The starting design is a 118-residue nanobody that sits against a largely helical, acid-rich patch of a 2,3-diphosphoglycerate-dependent phosphoglycerate mutase from Planctomycetota. Every structure and binding outcome here is computed, and none is measured.

Target sequence: MAKLILVASGETDWRAQERFAGDVDLALNETGRRQALTAAQAIAPLMPQVIRCGPEQATHQSAALIAHELALKFRAAPELREVDLGVWEGLTLDEFNKRFNRVAKQWRQDASSVEPPDGESIPAAEARLLAGLRKVLKRHKSETITLVLGPMALSILRCRLVEGNYDNFWEHFEAAPSHYVMDPAPAL

Starting nanobody: QVQLVESGGGLVRPGGSLRLSCAASGSSISRYRMGWYRQAPGKQRELVARITKGGYTDYADSVKGRFTISRDNAKNAVYLQMNSLKPEDTAVYYCNADRPWTPGAEYWGQGTQVTVSS

Residues are numbered sequentially along each chain, without an antibody numbering scheme. In the binder's CDR1 loop, R33 forms salt bridges with target E18 and D94. In CDR2, R50 also pairs with D94, while T52 and Y56 lie along the target stretch from A16 to E18. In CDR3, W101 nestles among target residues including F20, L93 and W170, with R99 and T102 beside target E174. Each round makes one or more swaps in the parent, the best binder so far.

The first round swaps P to D at position 100 in CDR3, where the proline grazes target L93, R108 and E174. Should this variant be a priority to make?

No, predicted binding falls, and the parent stays. The variant has no reliably modelled placement. It may miss the proline's stiffness, or suffer from added negative charge near an acidic surface.

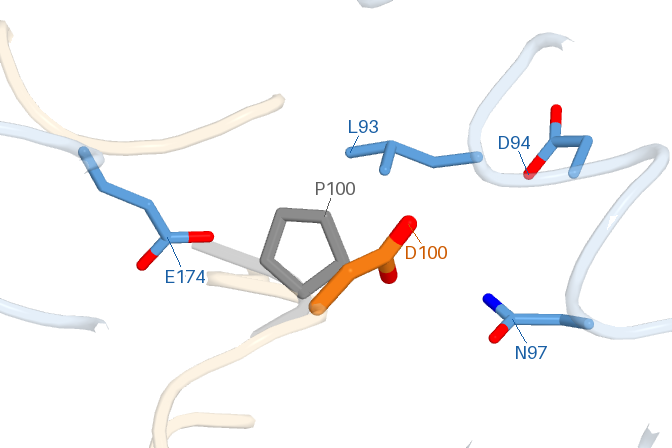
P to D at position 100 is shown with the old side chain gray, the new one orange, and target L93, D94, N97 and E174 blue. In every panel, a dashed line is a polar contact in that particular model; the text follows the consensus of the predictions, so the two can differ.

Take Y to Q at position 56 together with P to N at position 100. The tyrosine rests on target A16 and Q17, and the proline lightly meets L93, R108 and E174. Does the pair help, hurt or make no difference?

It hurts predicted binding and is dropped. The modelled arrangement is too uncertain to read contacts from, and the loss cannot be assigned to either swap.

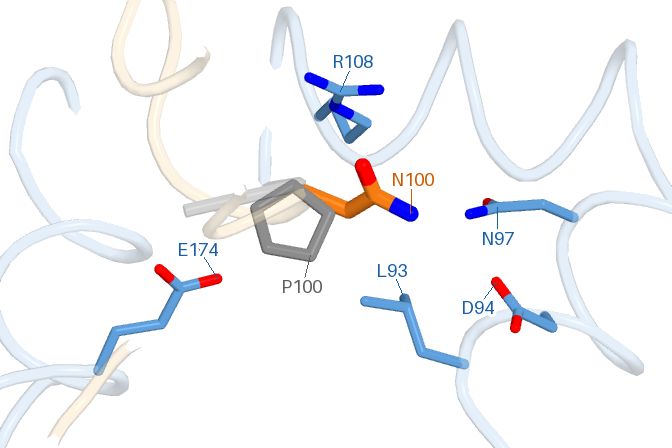
P to N at position 100 appears with target L93, D94, N97, R108 and E174.

Binder T102 in CDR3 touches target E171 and hydrogen-bonds to its backbone, and bonds to target E174 through both side chain and backbone. Is T to A at position 102 better than the parent, worse or the same?

Worse, by prediction, and no dependable pose emerges. Alanine has no hydroxyl, so the loop probably loses hydrogen bonding that holds it in place.

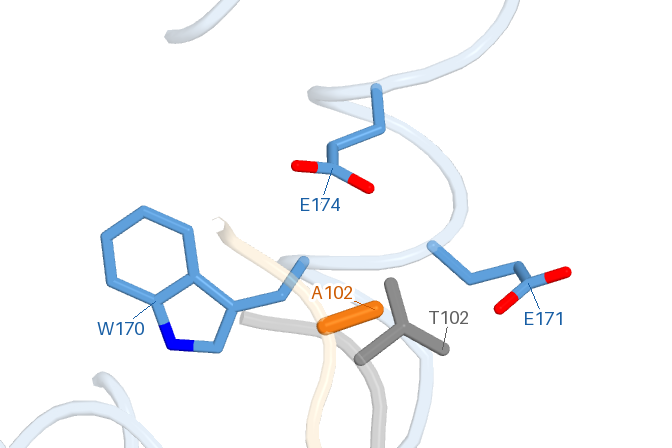
T to A at position 102 is drawn beside target W170, E171 and E174.

Next along CDR3, P103 only brushes target R108. Does P to G at position 103 deserve priority?

Yes, predicted binding rises, and this becomes the parent. The glycine also just brushes R108, but its neighbours shift. Binder R99 gains a salt bridge with target E171, and W101 trades target F96, A104 and W107 for E18 and F173. A freer backbone plausibly lets the loop settle into a better fit.

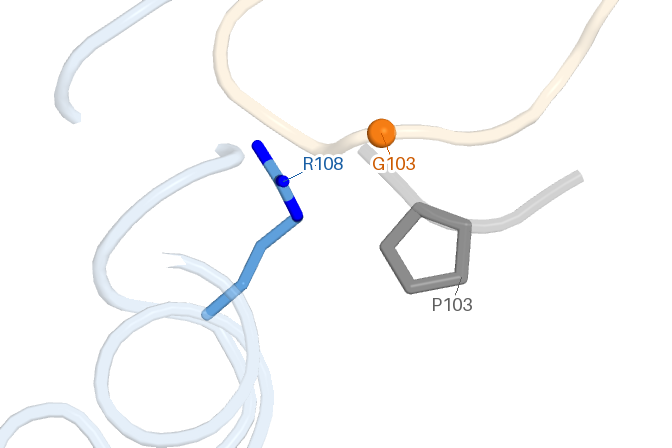
P to G at position 103 is shown near target R108, with the old binder laid onto the new pose.

In this parent, binder P100 lies against target E18 and L93. How would you rate P to V at position 100: helpful, harmful or neutral?

Very harmful to predicted binding, leaving no trustworthy pose, so the proline stays. Valine is similarly small and nonpolar, yet it loses ground as aspartate does. This suggests that the position depends on the backbone restraint of proline's ring.

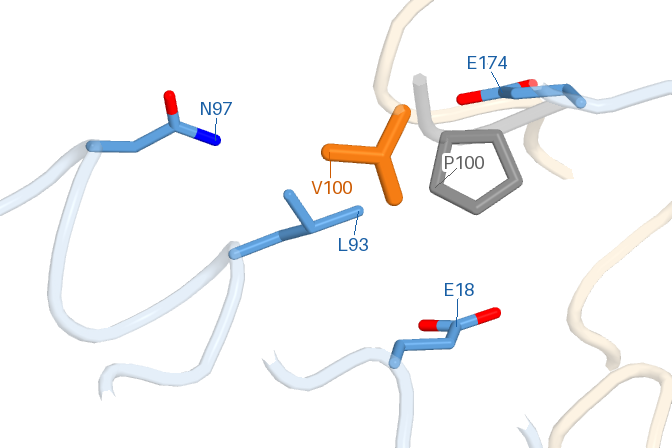
P to V at position 100 appears with target E18, L93, N97 and E174.

Binder G54 in CDR2 makes glancing contact with target E11 and A16. How does G to N at position 54 compare with the parent?

It is predicted to bind worse and is set aside, although the asparagine hydrogen-bonds to E11 and presses against E11 and A16. These contacts do not explain the loss. Perhaps the turn prefers a backbone shape that comes most easily to glycine.

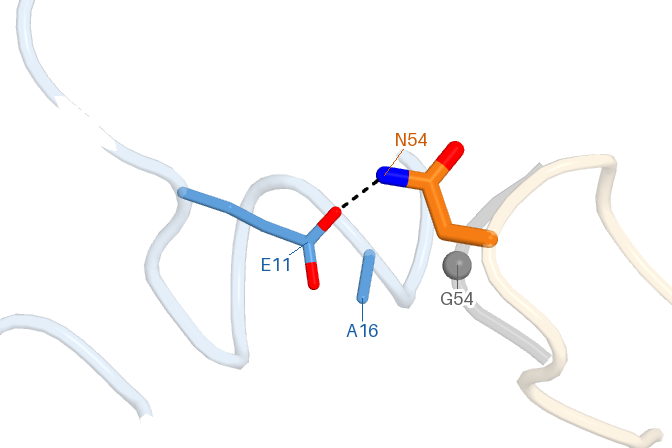
G to N at position 54 is drawn with target E11 and A16.

Binder R31 in CDR1 touches target A175 in the starting design but has no lasting contact in the current parent. Should R to A at position 31 move up the list of binders to make?

Yes, computed binding improves, and the swap joins G103 in the new parent. Alanine has no lasting contact either, and binder T102 loses its packing against target W170 and E171, so the contacts leave the gain unexplained.

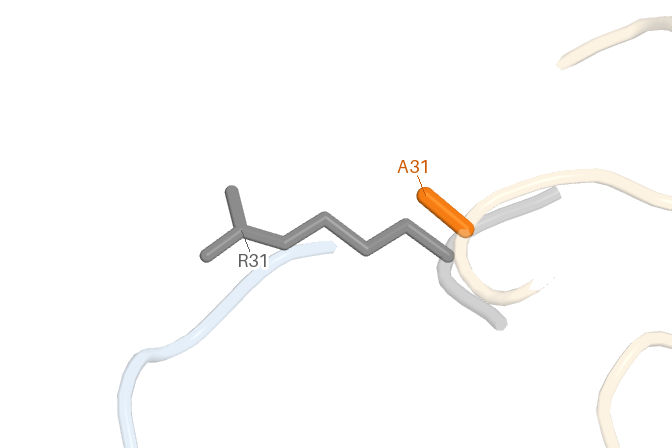
R to A at position 31 is shown with no target residue close enough to draw.

Binder D98 in CDR3 has no consistent partner on the target. Does D to N at position 98 help, hurt or do neither?

Neither: predicted binding is about the same, and the parent is kept. Asparagine finds no partner either, so this charge appears to matter little.

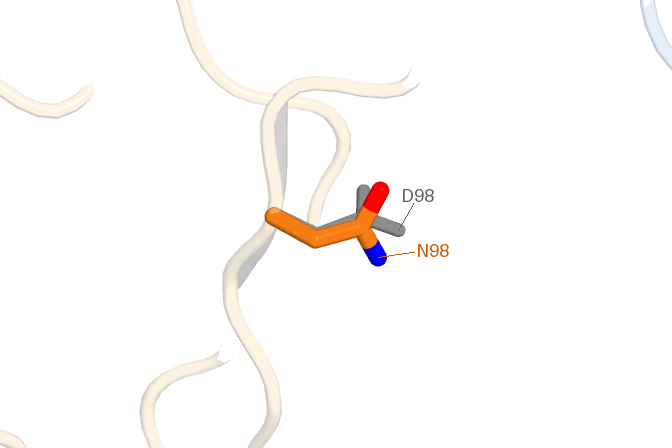
D to N at position 98 has no target residue near enough to show.

Binder Y56 now leans on target Q17. Is Y to T at position 56 better, worse or the same?

Worse in the prediction, so tyrosine remains. Threonine keeps the Q17 contact and adds a hydrogen bond to the backbone of target A16. That bond apparently cannot make up for the broad face of an aromatic ring.

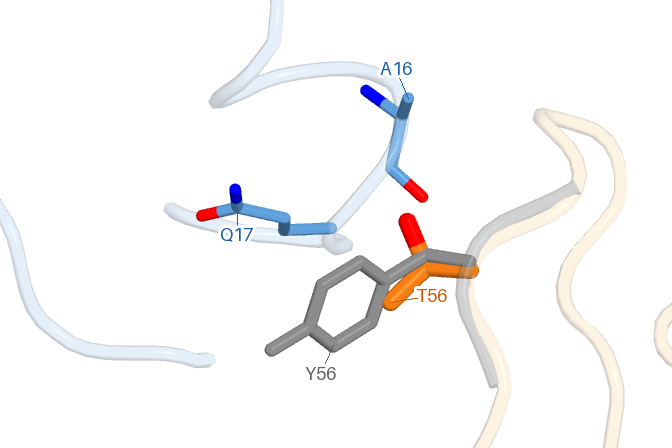
Y to T at position 56 appears beside target A16 and Q17.

This round combines K to S at position 53 with T to P at position 57, both in CDR2. The lysine hydrogen-bonds to the backbone of target E174 and lies near target R15, while the threonine has no stable contact. Would you prioritize the pair?

Yes, modelled binding strengthens, and both swaps enter the parent. S53 skims target E18, and P57 has no stable contact. Binder Y56 regains target A16, and T102 gains hydrogen bonds to the backbones of target W170 and E171. Removing a positive charge near R15 may ease repulsion, and proline may steady the loop, but neither swap is tested alone.

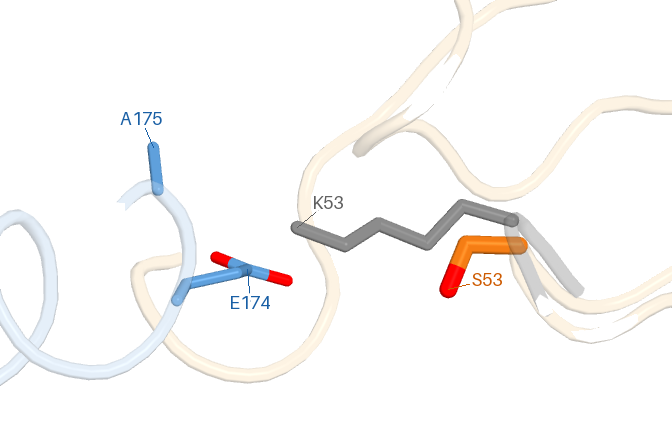
K to S at position 53 is drawn with target E174 and A175.

With binder Y56 covering both target A16 and Q17, how does Y to L at position 56 rate?

It hurts predicted binding and is not kept. Leucine holds Q17 but lets go of A16. Elsewhere, binder W101 picks up target R19, and T102 stops packing against E171. A branched, nonpolar side chain seems a poor substitute for the flat ring.

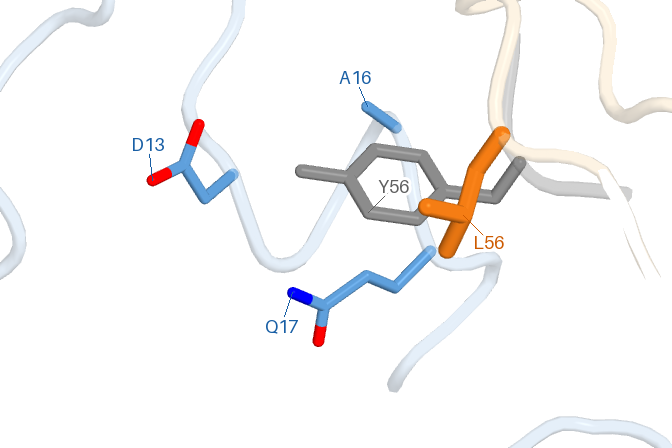
Y to L at position 56 is shown with target D13, A16 and Q17.

Consider T to R at position 52 with Y to F at position 56. The threonine hydrogen-bonds to the backbone of target A16 and touches E18, and the tyrosine covers A16 and Q17. Is the variant better than the parent, worse or the same?

Far worse, as computed. Arginine keeps the backbone bond, lies along A16 to E18 and forms a salt bridge with E18, while phenylalanine keeps the tyrosine's contacts. However, binder R33, now pressed against E18, loses its bridge to target D94, and T102 loses its hold on E171. The bulky arginine may disturb the wider fit, though the missing tyrosine hydroxyl could also contribute.

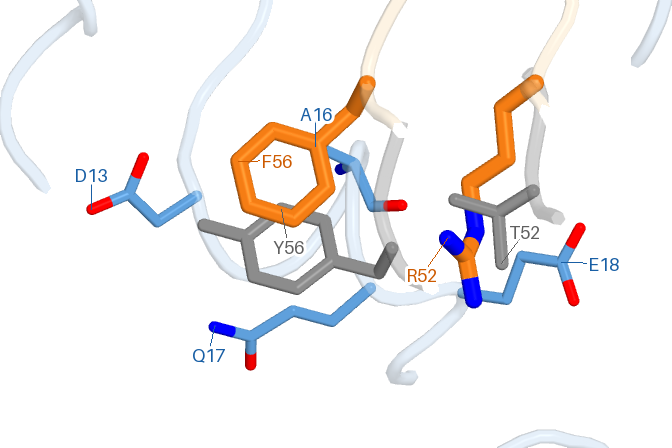
T to R at position 52 and Y to F at position 56 appear with target D13, A16, Q17 and E18.

Binder A31 just reaches target E174, and Y56 rests on A16 and Q17. Is A to G at position 31 plus Y to S at position 56 worth prioritizing?

No, predicted binding falls sharply. Glycine still just reaches E174. Serine touches A16 and bonds to its backbone but gives up Q17, and binder R33 loses its salt bridge with target D94. Losing the ring fits the earlier results at position 56, although a looser CDR1 may share the blame.

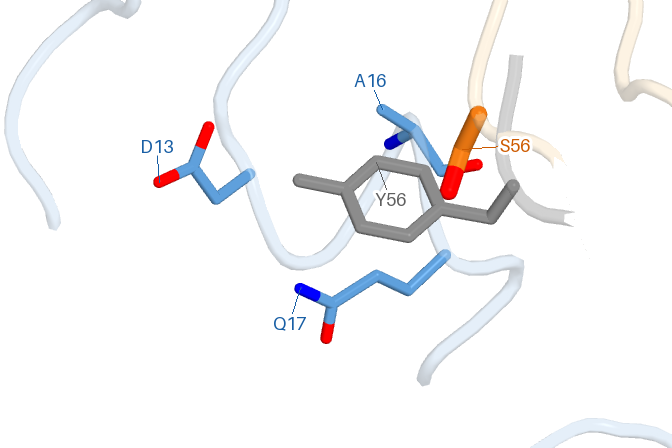
Y to S at position 56 is drawn beside target D13, A16 and Q17.

Binder E106 in CDR3 makes no persistent contact with the target. Is E to D at position 106 helpful, harmful or neutral?

About neutral for predicted binding, and the parent stands. Aspartate keeps the charge and likewise lacks a partner, so the interface probably feels little change.

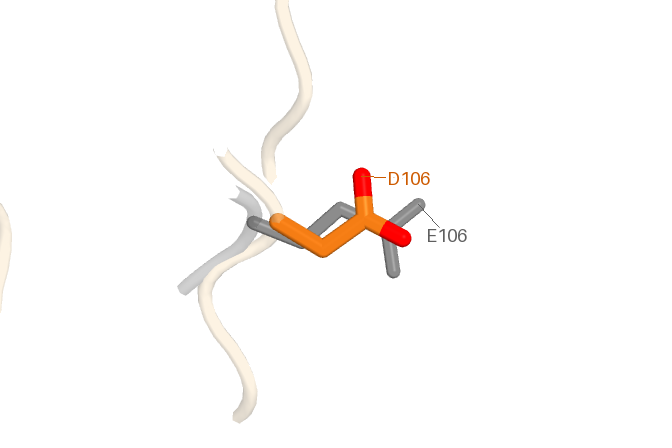
E to D at position 106 is shown with no target residue within drawing range.

Now pair P to G at position 100 with T to F at position 102. The proline rests on target L93 and bonds through its backbone to R108, and the threonine hydrogen-bonds to target W170, E171 and E174. How does this variant compare with the parent?

It is expected to bind far worse. Glycine only grazes L93 and E174. Phenylalanine spreads over target F20, L93, F96, A104, W107, R108 and W170, but of the threonine's hydrogen bonds it keeps only the backbone link to E174. Binder W101 loses L93, R108 and W170. The new ring may compete with the tryptophan, though its effect cannot be separated from the loss of proline.

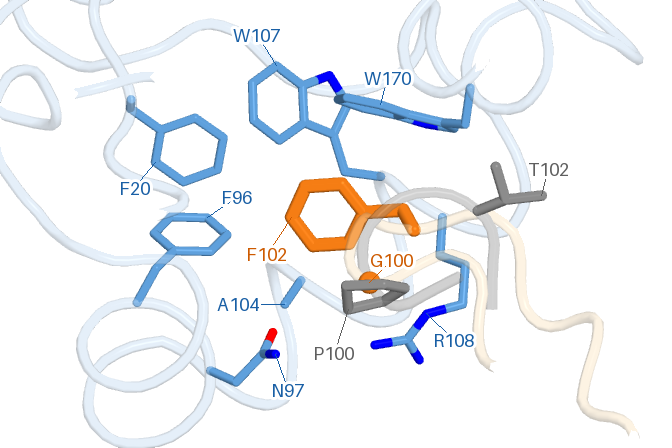
T to F at position 102 and P to G at position 100 appear with target F20, F96, N97, A104, W107, R108 and W170.

Binder R33 pairs with target E18 and D94. W101 sits among target E18, F20, L93, W170, F173 and E174, with its backbone bonded to R108 and E174. Should R to N at position 33 with W to F at position 101 get priority?

No, predicted binding drops steeply, and the binder cannot be placed with confidence. Asparagine cannot form salt bridges, and phenylalanine fills less space than tryptophan. Either or both could account for the drop.

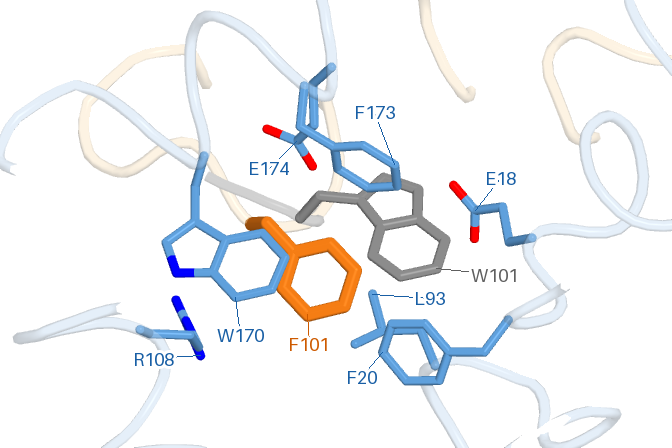
W to F at position 101 is shown among target E18, F20, L93, R108, W170, F173 and E174.

Return to binder Y56, lying over target A16 and Q17. Does Y to R at position 56 help, hurt or change nothing?

It hurts predicted binding greatly. Arginine retains only Q17, and binder T102 loses its bonds to the backbones of target W170 and E171. Even on an acidic target, this spot seems to prefer a ring to a flexible positive side chain.

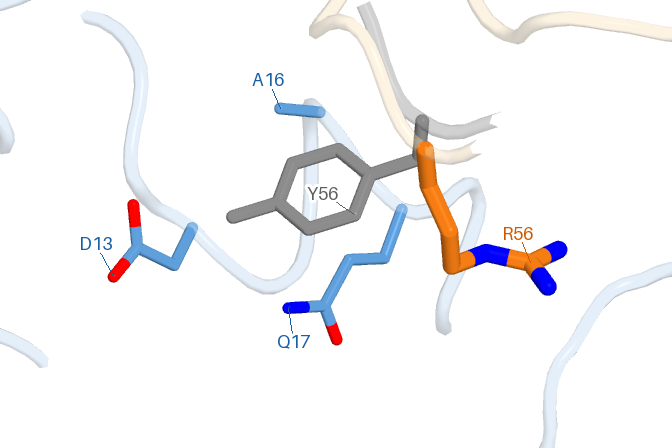
Y to R at position 56 is drawn with target D13, A16 and Q17.

Take R to H at position 33 with T to D at position 102. The arginine bridges to target E18 and D94, and the threonine bonds to W170, E171 and E174. Is the result better, worse or the same?

Far worse by prediction, with no reliable pose, so the parent stays. Histidine is shorter than arginine and mostly uncharged, while aspartate brings negative charge toward E171 and E174. Both plausibly spoil the charge match, in unknown shares.

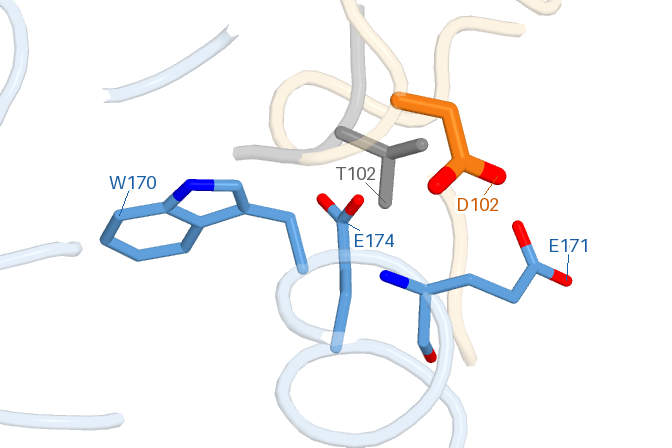
T to D at position 102 is shown with target W170, E171 and E174, the variant laid onto the earlier design's pose.

The best design overall carries R to A at position 31, K to S at position 53, T to P at position 57 and P to G at position 103. It is predicted to bind far better than the start, and its interface is modelled with confidence.

Final nanobody: QVQLVESGGGLVRPGGSLRLSCAASGSSISAYRMGWYRQAPGKQRELVARITSGGYPDYADSVKGRFTISRDNAKNAVYLQMNSLKPEDTAVYYCNADRPWTGGAEYWGQGTQVTVSS

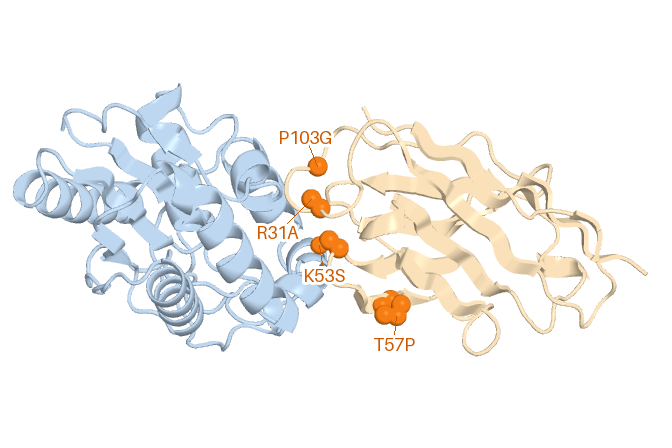
The whole final complex shows the target in pale blue and the binder in pale orange, with side chains that differ from the start as orange spheres.

For this target, the predictions favor positive charges placed where they meet particular acids: binder R33 with target E18 and D94, R50 with D94, and R99 with E171. In CDR3 they favor proline at 100, tryptophan at 101 against target F20, L93, W170 and F173, and a small hydrogen-bonding threonine at 102. In CDR2 they favor threonine at 52 and the tyrosine ring at 56, along target A16 to E18. The case for binder R50 and R99 rests on contacts alone, and R33, T52 and W101 are changed only in pairs.

The predicted gains come from around this core: glycine at 103, alanine at 31, and serine at 53 together with proline at 57. The predictions disfavor replacing binder P100, G54 or Y56, removing the hydroxyl at 102, and combinations that take the charge from 33 or put bulk at 52 or 102. Extra contacts at a swapped residue are a poor guide, especially when they come at the expense of those made by R33, W101 or T102.